A nanobody against a Rhizomicrobium anti-anti-sigma regulatory factor

Our starting design was a 120-residue nanobody, modeled against the helical surface of an anti-anti-sigma regulatory factor from Rhizomicrobium. The structures and binding effects here were all computed, and none was tested experimentally.

The target sequence: MDEQVTLPPVADLTEAGPLKDRFLQAISSGTSLTVDASAVQRVSSPCLQVLVAGKQSFAKAGGASLTITDPSEAFRETASVLGLLDALELGK

The starting nanobody: QVQLQESGGGLVQAGGSLRLSCAASGSISGIDIMGWYRQAPGKQRELVAHSLSNGITFYADSVKGRFTISRDNAKNTVYLQMNSLKPEDTAVYYCNALILDPNFSLDVYWGQGTQVTVSS

Computed backbone of the complex, before any changes:
Amino acid sequence: MDEQVTLPPVADLTEAGPLKDRFLQAISSGTSLTVDASAVQRVSSPCLQVLVAGKQSFAKAGGASLTITDPSEAFRETASVLGLLDALELGK
Amino acid sequence: QVQLQESGGGLVQAGGSLRLSCAASGSISGIDIMGWYRQAPGKQRELVAHSLSNGITFYADSVKGRFTISRDNAKNTVYLQMNSLKPEDTAVYYCNALILDPNFSLDVYWGQGTQVTVSS
Repeated sequence: MDEQVTLPPVADLTEAGPLKDRFLQAISSGTSLTVDASAVQRVSSPCLQVLVAGKQSFAKAGGASLTITDPSEAFRETASVLGLLDALELGK
Repeated sequence: QVQLQESGGGLVQAGGSLRLSCAASGSISGIDIMGWYRQAPGKQRELVAHSLSNGITFYADSVKGRFTISRDNAKNTVYLQMNSLKPEDTAVYYCNALILDPNFSLDVYWGQGTQVTVSS
């Protein structure tokens, strides 16, 4: 079964520790991880960079992927302003 | 920079046991995941087991109950105890090490492999 983590309404670098733990467990078990961004009201640039690096690391590990789902308008707008939509596979 | 050295492979009869070892060396402060993969002739490399530094382990379904991964963090060494071996376990076994650095970039290291041959 795929694993899921939900970002809080304010998503900043306080998420890095929990995300690292979830990334390592998913990579180790070969399980894809879905990041639900629907509740996000504010997201920091460092948190977005963690997600970008995570997608690259899952791809490098092979066998599993990291996917952002249901991005809120605030999440998408911040990613767009920072030029990260394509890296997060949210481009349109 | 991490170098991995496997040992303990060999020829064994079906039903027998082997213990593989893999020692990591180099200038690193910690390894997040150490594990074992195997590749039989004509097949893709497949996961056998992973050991996380926090003690969590994962096993492929084909080896559950027969193989046990363990880790000595002081020696940066991972072990694979292989019991009740079957001819289909015949493969080159590769140790690996994964480090997720503070920037969430994954570094992946592989050993050279050790042959395990299980005769019927």

Numbering runs sequentially along each chain, without an antibody scheme. In CDR1, the binder's D32 formed a salt bridge with target K20, and I33 lay against target L24 and S28. In CDR2, H50 hydrogen-bonded to target S28, while L52, I56 and F58 covered the stretch from L24 to S29. In CDR3, L100 and F104 shared target K20 and F23, and L106 rested on target S57 and A61. The starting design was our first lead, and every substitution was made in the nanobody.

1. When L52Y and L106Y were introduced into the current lead, predicted binding declined sharply. Binder L52 had rested against target L24, Q25 and S28, and L106 against S57 and A61. With the tyrosines, the nanobody could not be placed reliably. Their larger, more polar side chains may have fitted poorly, but either could have been responsible.

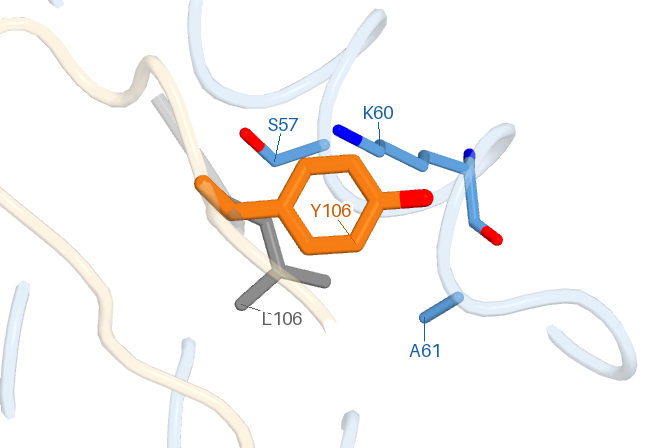
L106Y, overlaid on the earlier pose near target S57, K60 and A61, with the old side chain gray, the new one orange and target residues blue. These views use one predicted model apiece and draw its polar contacts as dashes; some don't hold up in repeat predictions, and the text doesn't count them.

2. For binding to the target, L52F with L100F was predicted to be strongly unfavorable. Binder L100 had nestled among target K20, F23 and L24, with a backbone hydrogen bond to K20. No dependable pose emerged for this candidate. Both sites stayed hydrophobic, which suggested that shape mattered too.

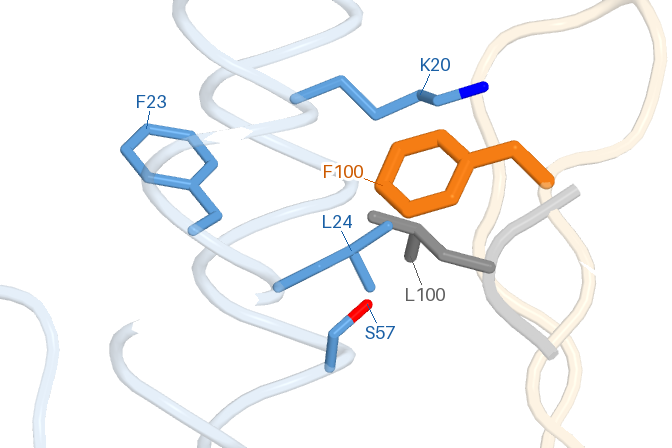
L100F beside target K20, F23, L24 and S57.

3. If we made L52F, L100V and L106I together, expected binding went far down. The complex became too uncertain to read new contacts from. Valine and isoleucine branch closer to the backbone than leucine, which might have disturbed two CDR3 residues that hydrogen-bonded through their backbones. However, L52F was again present and could have explained the loss.

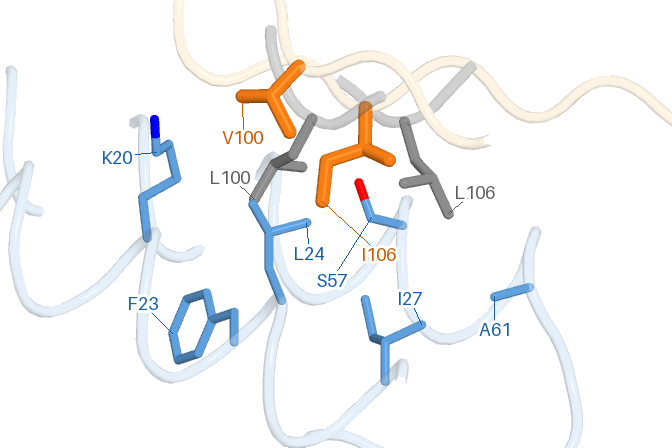
L106I and L100V among target K20, F23, L24, I27, S57 and A61.

4. When D32E and D107N entered the current lead, modeled binding fell steeply. Binder D32 had paired with target K20 and touched L24, whereas D107 only grazed K60. One substitution lengthened an acid and the other removed a charge, each near a target lysine. Weaker electrostatic pairing was plausible, but there was no trustworthy pose to check.

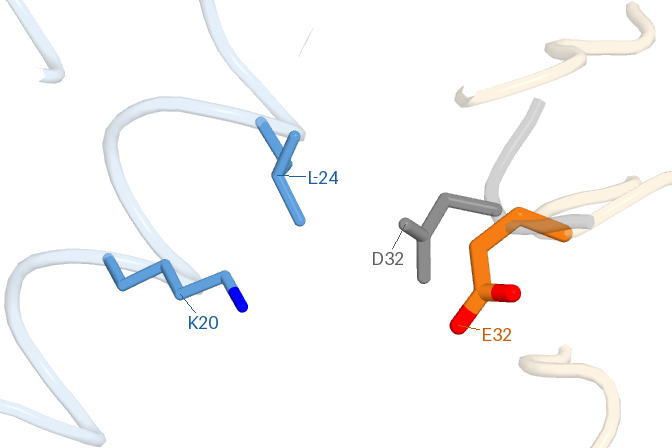
D32E near target K20 and L24.

5. The combination of L98F and L106K was computed to be highly unfavorable. Binder L98, in CDR3, had only brushed target I27, and L106 had approached K60 through a backbone hydrogen bond. The new arrangement was unresolved. A lysine so near the target's own might have been repelled, or the ring at 98 might have lacked room.

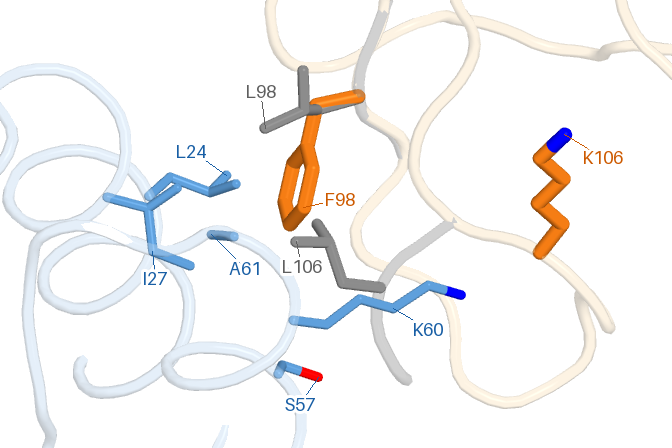
L106K and L98F, overlaid on the earlier pose near target L24, I27, S57, K60 and A61.

6. With D32M, L52H and V108W in the binder, predicted binding went down heavily. Methionine could not reproduce the salt bridge from D32 to target K20, and histidine put a polar ring where leucine had met L24. Tryptophan added bulk in CDR3, where valine had skimmed target K60. Without a credible pose, these possible costs remained conjecture.

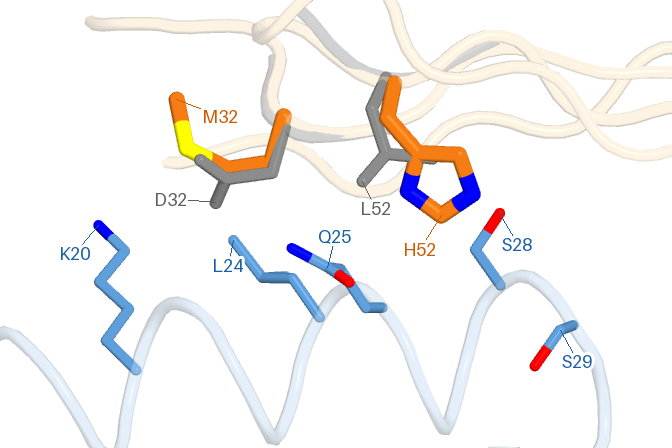
L52H and D32M, overlaid on the earlier pose near target K20, L24, Q25, S28 and S29.

7. When L52R and L106Q were introduced, expected binding dropped a long way. Two hydrophobic contacts, around target L24 and A61, were handed to a charged and a polar side chain. Such groups are costly to bury without partners. That may have mattered here, although the nanobody found no clear position in which to show it.

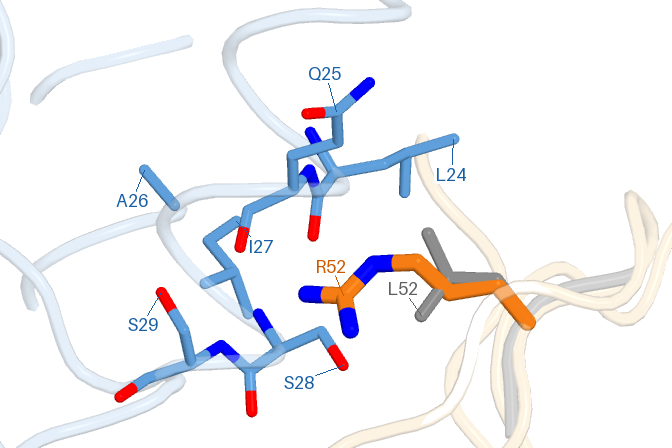
L52R, overlaid on the earlier pose along target L24 through S29.

8. N103Y with S105N was predicted to be favorable, and this candidate became the current lead. Both positions lay at the edge of the CDR3 interface. Binder N103 had grazed target A53, and tyrosine also reached V50; S105 had grazed S57, and asparagine also reached A53. The larger side chains may have covered a little more surface, but such faint contacts did not fully explain the gain.

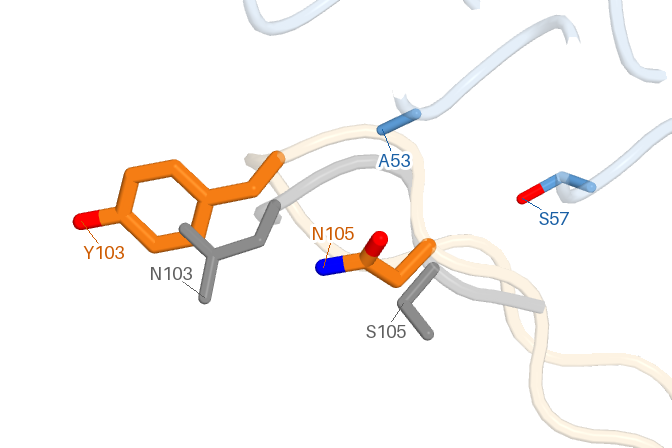
N103Y and S105N beside target A53 and S57.

9. If we made F58Q and Y103I in the new lead, computed binding went sharply down. Binder F58 had lain across target S28 and S29, and Y103 had lightly touched V50 and A53. The candidate lacked a reliable pose. Losing the flat ring over the serines was a plausible cost, though it could not be separated from the change at 103.

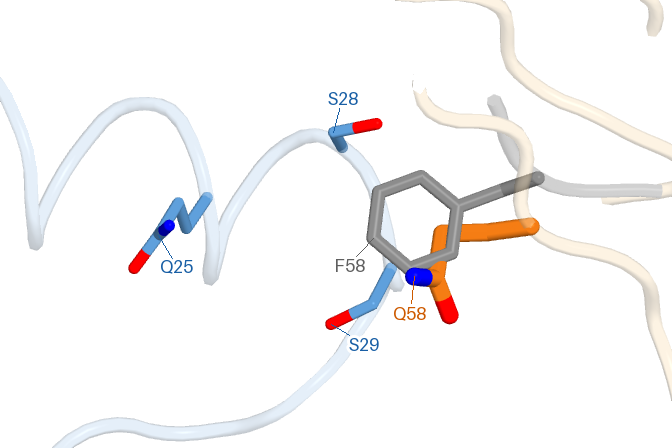
F58Q near target Q25, S28 and S29.

10. When L100P and F104M were introduced, predicted binding declined severely. Binder L100 had made its backbone hydrogen bond to target K20, and F104 had sat among L19, K20, F23 and V50. Proline restricts a loop and has no backbone NH, while methionine lacks the broad aromatic face. Either might have unsettled CDR3, and no convincing complex was obtained.

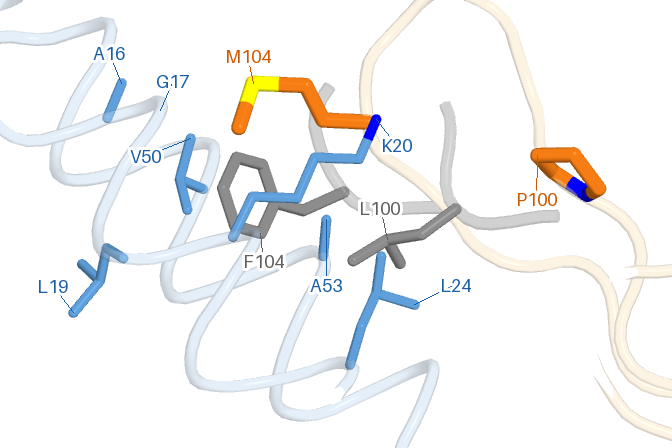
F104M and L100P among target A16, L19, K20, L24, V50 and A53.

11. In the modeled complex, S53I with L100M was favorable for binding, and both were carried forward. Binder position 53, in CDR2, made no consistent contact before or after. M100 kept leucine's contacts with target K20, F23 and L24, including the backbone hydrogen bond. A flexible, unbranched chain may have fitted more comfortably, but the unchanged contacts identified neither the reason nor the responsible substitution.

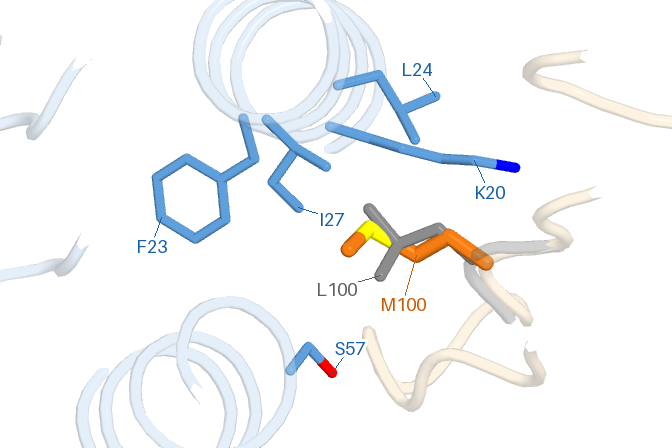
L100M among target K20, F23, L24, I27 and S57.

12. With I56N, P102D and V108I added, expected binding went up, and the candidate took over as the current lead. Binder I56 had by now only skimmed target Q25, whereas asparagine hydrogen-bonded to it. P102 had lacked a lasting partner, whereas aspartate formed a salt bridge with target K20. I108 leaned on target K60 as valine had. The new polar pairings offered a likely explanation, though none of the substitutions was tried alone.

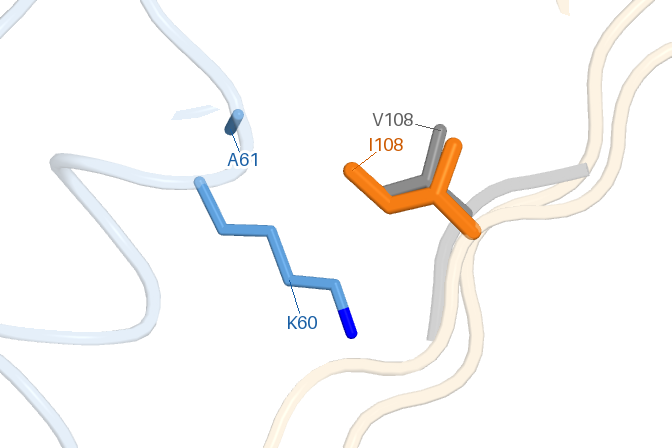
V108I beside target K60 and A61.

13. When I33V and L106S entered the current lead, predicted binding fell markedly. Valine only brushed target L24 and S28, where isoleucine had sat firmly. Serine hydrogen-bonded to target S57 and kept the backbone bond to K60, but gave up leucine's packing against S57 and A61. Elsewhere, binder F104 gained target A53, while N56 lost its bond to Q25 and M100 lost F23. The smaller side chains appeared to loosen the wider interface.

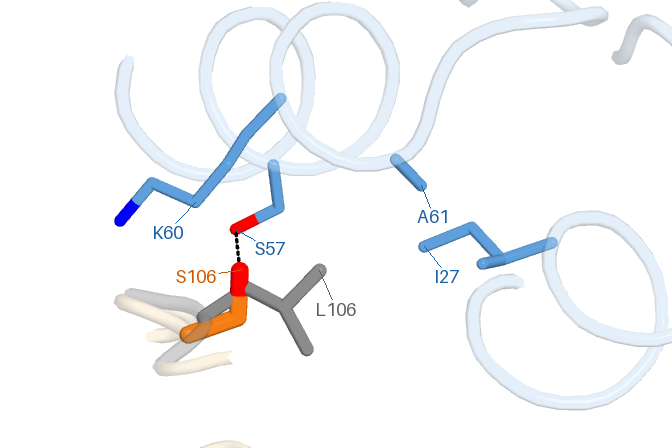
L106S near target I27, S57, K60 and A61.

14. L52N together with D102E was computed to be strongly unfavorable. Binder L52 had rested on target Q25 and S28, and D102 had paired with K20; neither replacement stayed in contact. Glutamate retained the charge but not the salt bridge, suggesting that reach and geometry mattered, although the change at 52 could also have shifted the fit.

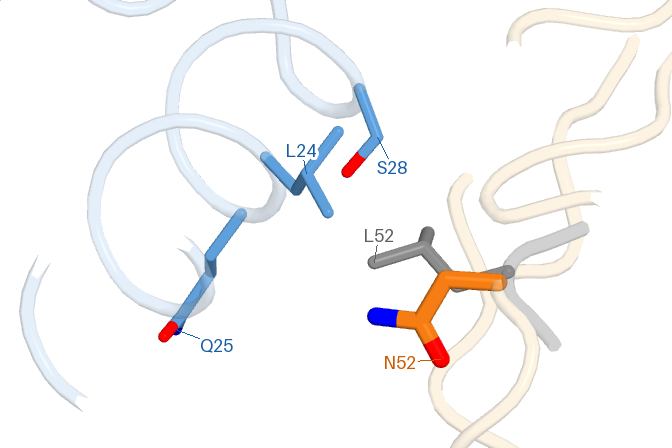
L52N near target L24, Q25 and S28.

15. If we made L98I, F104Y and N105A, modeled binding went down substantially. Binder Y104 gained a hydrogen bond to the backbone of target A16 and lay against that residue, keeping K20, F23, V50 and S57 but losing L19. I98 lost the light touch on target I27, which L106 now contacted, and A105 no longer reached A53. The hydroxyl may have drawn the ring out of its hydrophobic seat; in any case, a new hydrogen bond did not offset the combined changes.

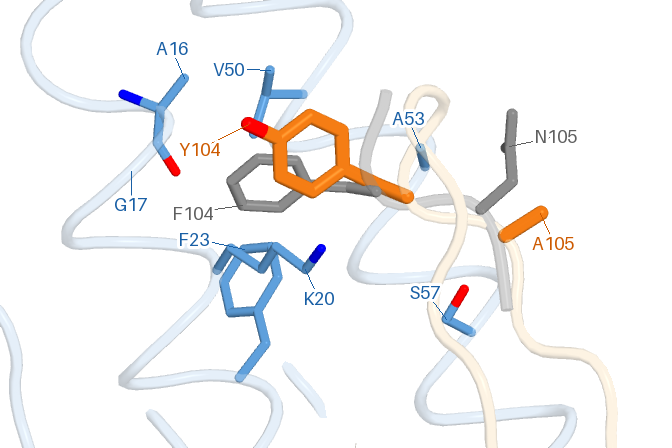
F104Y and N105A among target A16, K20, F23, V50, A53 and S57.

16. When D32E and H50Y were introduced, expected binding declined steeply. In this lead, binder D32 touched target L24 but no longer paired with K20, while H50 lay against S28 and hydrogen-bonded to its backbone. The candidate's placement was uncertain. Tyrosine may have been too long to preserve that bond, but D32E had also appeared in an earlier unsuccessful pair.

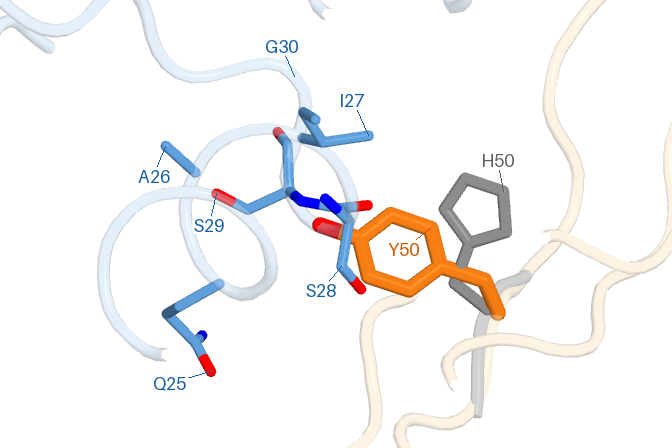
H50Y, overlaid on the earlier pose along target Q25 through G30.

17. For the target, L98E with L106M was predicted to be very unfavorable. Binder M106 kept the backbone bonds to target S57 and K60 but traded A61 for I27, and F104 gained A53. E98 brushed target I27, as leucine had, and also A61. An unpaired charge beside those nonpolar residues may have been costly, since the contacts otherwise changed too little to explain so large a loss.

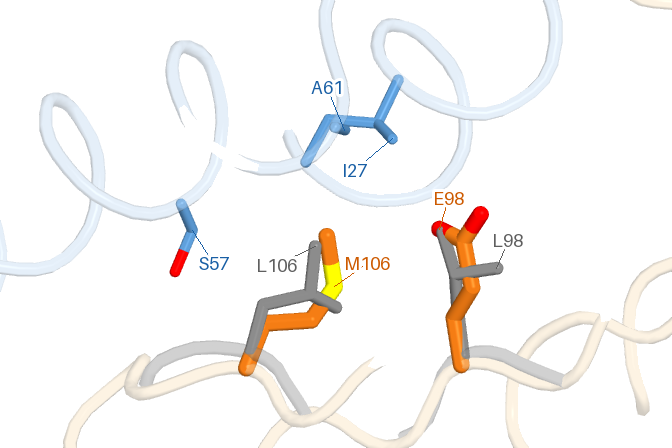
L106M and L98E near target I27, S57 and A61.

18. With I33F and M100L in the binder, computed binding went far down, and no dependable pose remained. I33 had fitted against target L24 and S28, and M100 against K20, F23 and L24. Leucine at 100 had held those same contacts in earlier leads, so suspicion fell more on the bulky ring at 33, though this was not isolated.

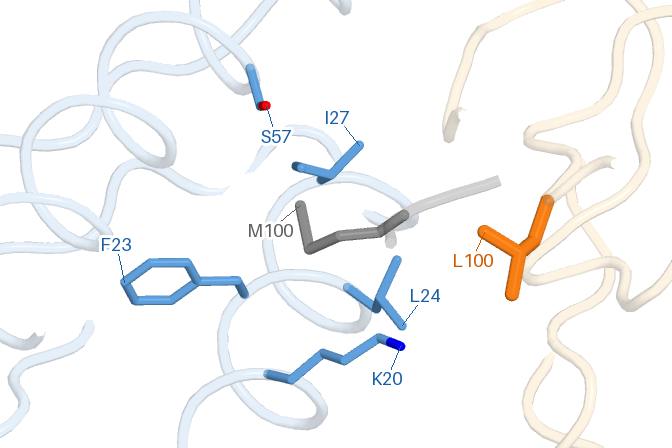
M100L, overlaid on the earlier pose near target K20, F23, L24, I27 and S57.

19. When H50Y, Y103A and F104E were introduced, predicted binding dropped drastically. These replaced the histidine bonded to target S28, trimmed the ring grazing V50 and A53, and put an acid where phenylalanine had met L19, F23 and V50. Burying that charge was probably unfavorable, but the complex was too poorly defined to confirm it.

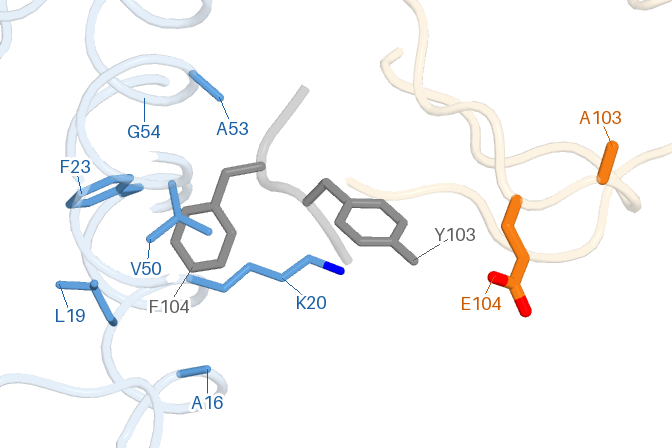
F104E and Y103A, overlaid on the earlier pose near target A16, L19, K20, F23, V50 and A53.

The best design overall was candidate 12, carrying S53I, I56N, L100M, P102D, N103Y, S105N and V108I. Its interface was modeled with confidence, and its predicted binding was far better than the starting design's.

The final nanobody: QVQLQESGGGLVQAGGSLRLSCAASGSISGIDIMGWYRQAPGKQRELVAHSLINGNTFYADSVKGRFTISRDNAKNTVYLQMNSLKPEDTAVYYCNALIMDDYFNLDIYWGQGTQVTVSS

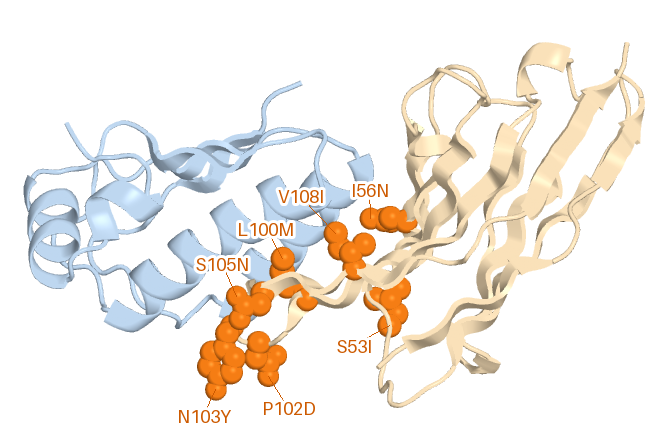
The whole final complex, with the target pale blue, the binder pale orange and side chains that differ from the start as orange spheres.

So what did this target want? The predictions favored a hydrophobic CDR3 center: methionine, or the earlier leucine, at binder position 100 against target K20, F23 and L24; phenylalanine at 104 among L19, F23 and V50; and leucine at 106 over S57 and A61. All three also hydrogen-bonded through their backbones. Around target L24 to S29, the predictions favored keeping binder I33, H50, L52 and F58, along with D32.

The predicted gains came with polar partners at the edges, binder N56 for target Q25 and D102 for K20, and with Y103 and N105 near A53 and I108 against K60. Because substitutions always came in groups, these preferences belonged to combinations. The predictions argued against larger rings at binder positions 33, 50, 52 and 106, against shrinking the hydrophobic contacts, and against charges at 98, 104 or 106. They favored preserving the close-fitting center and adding well-matched contacts around its rim.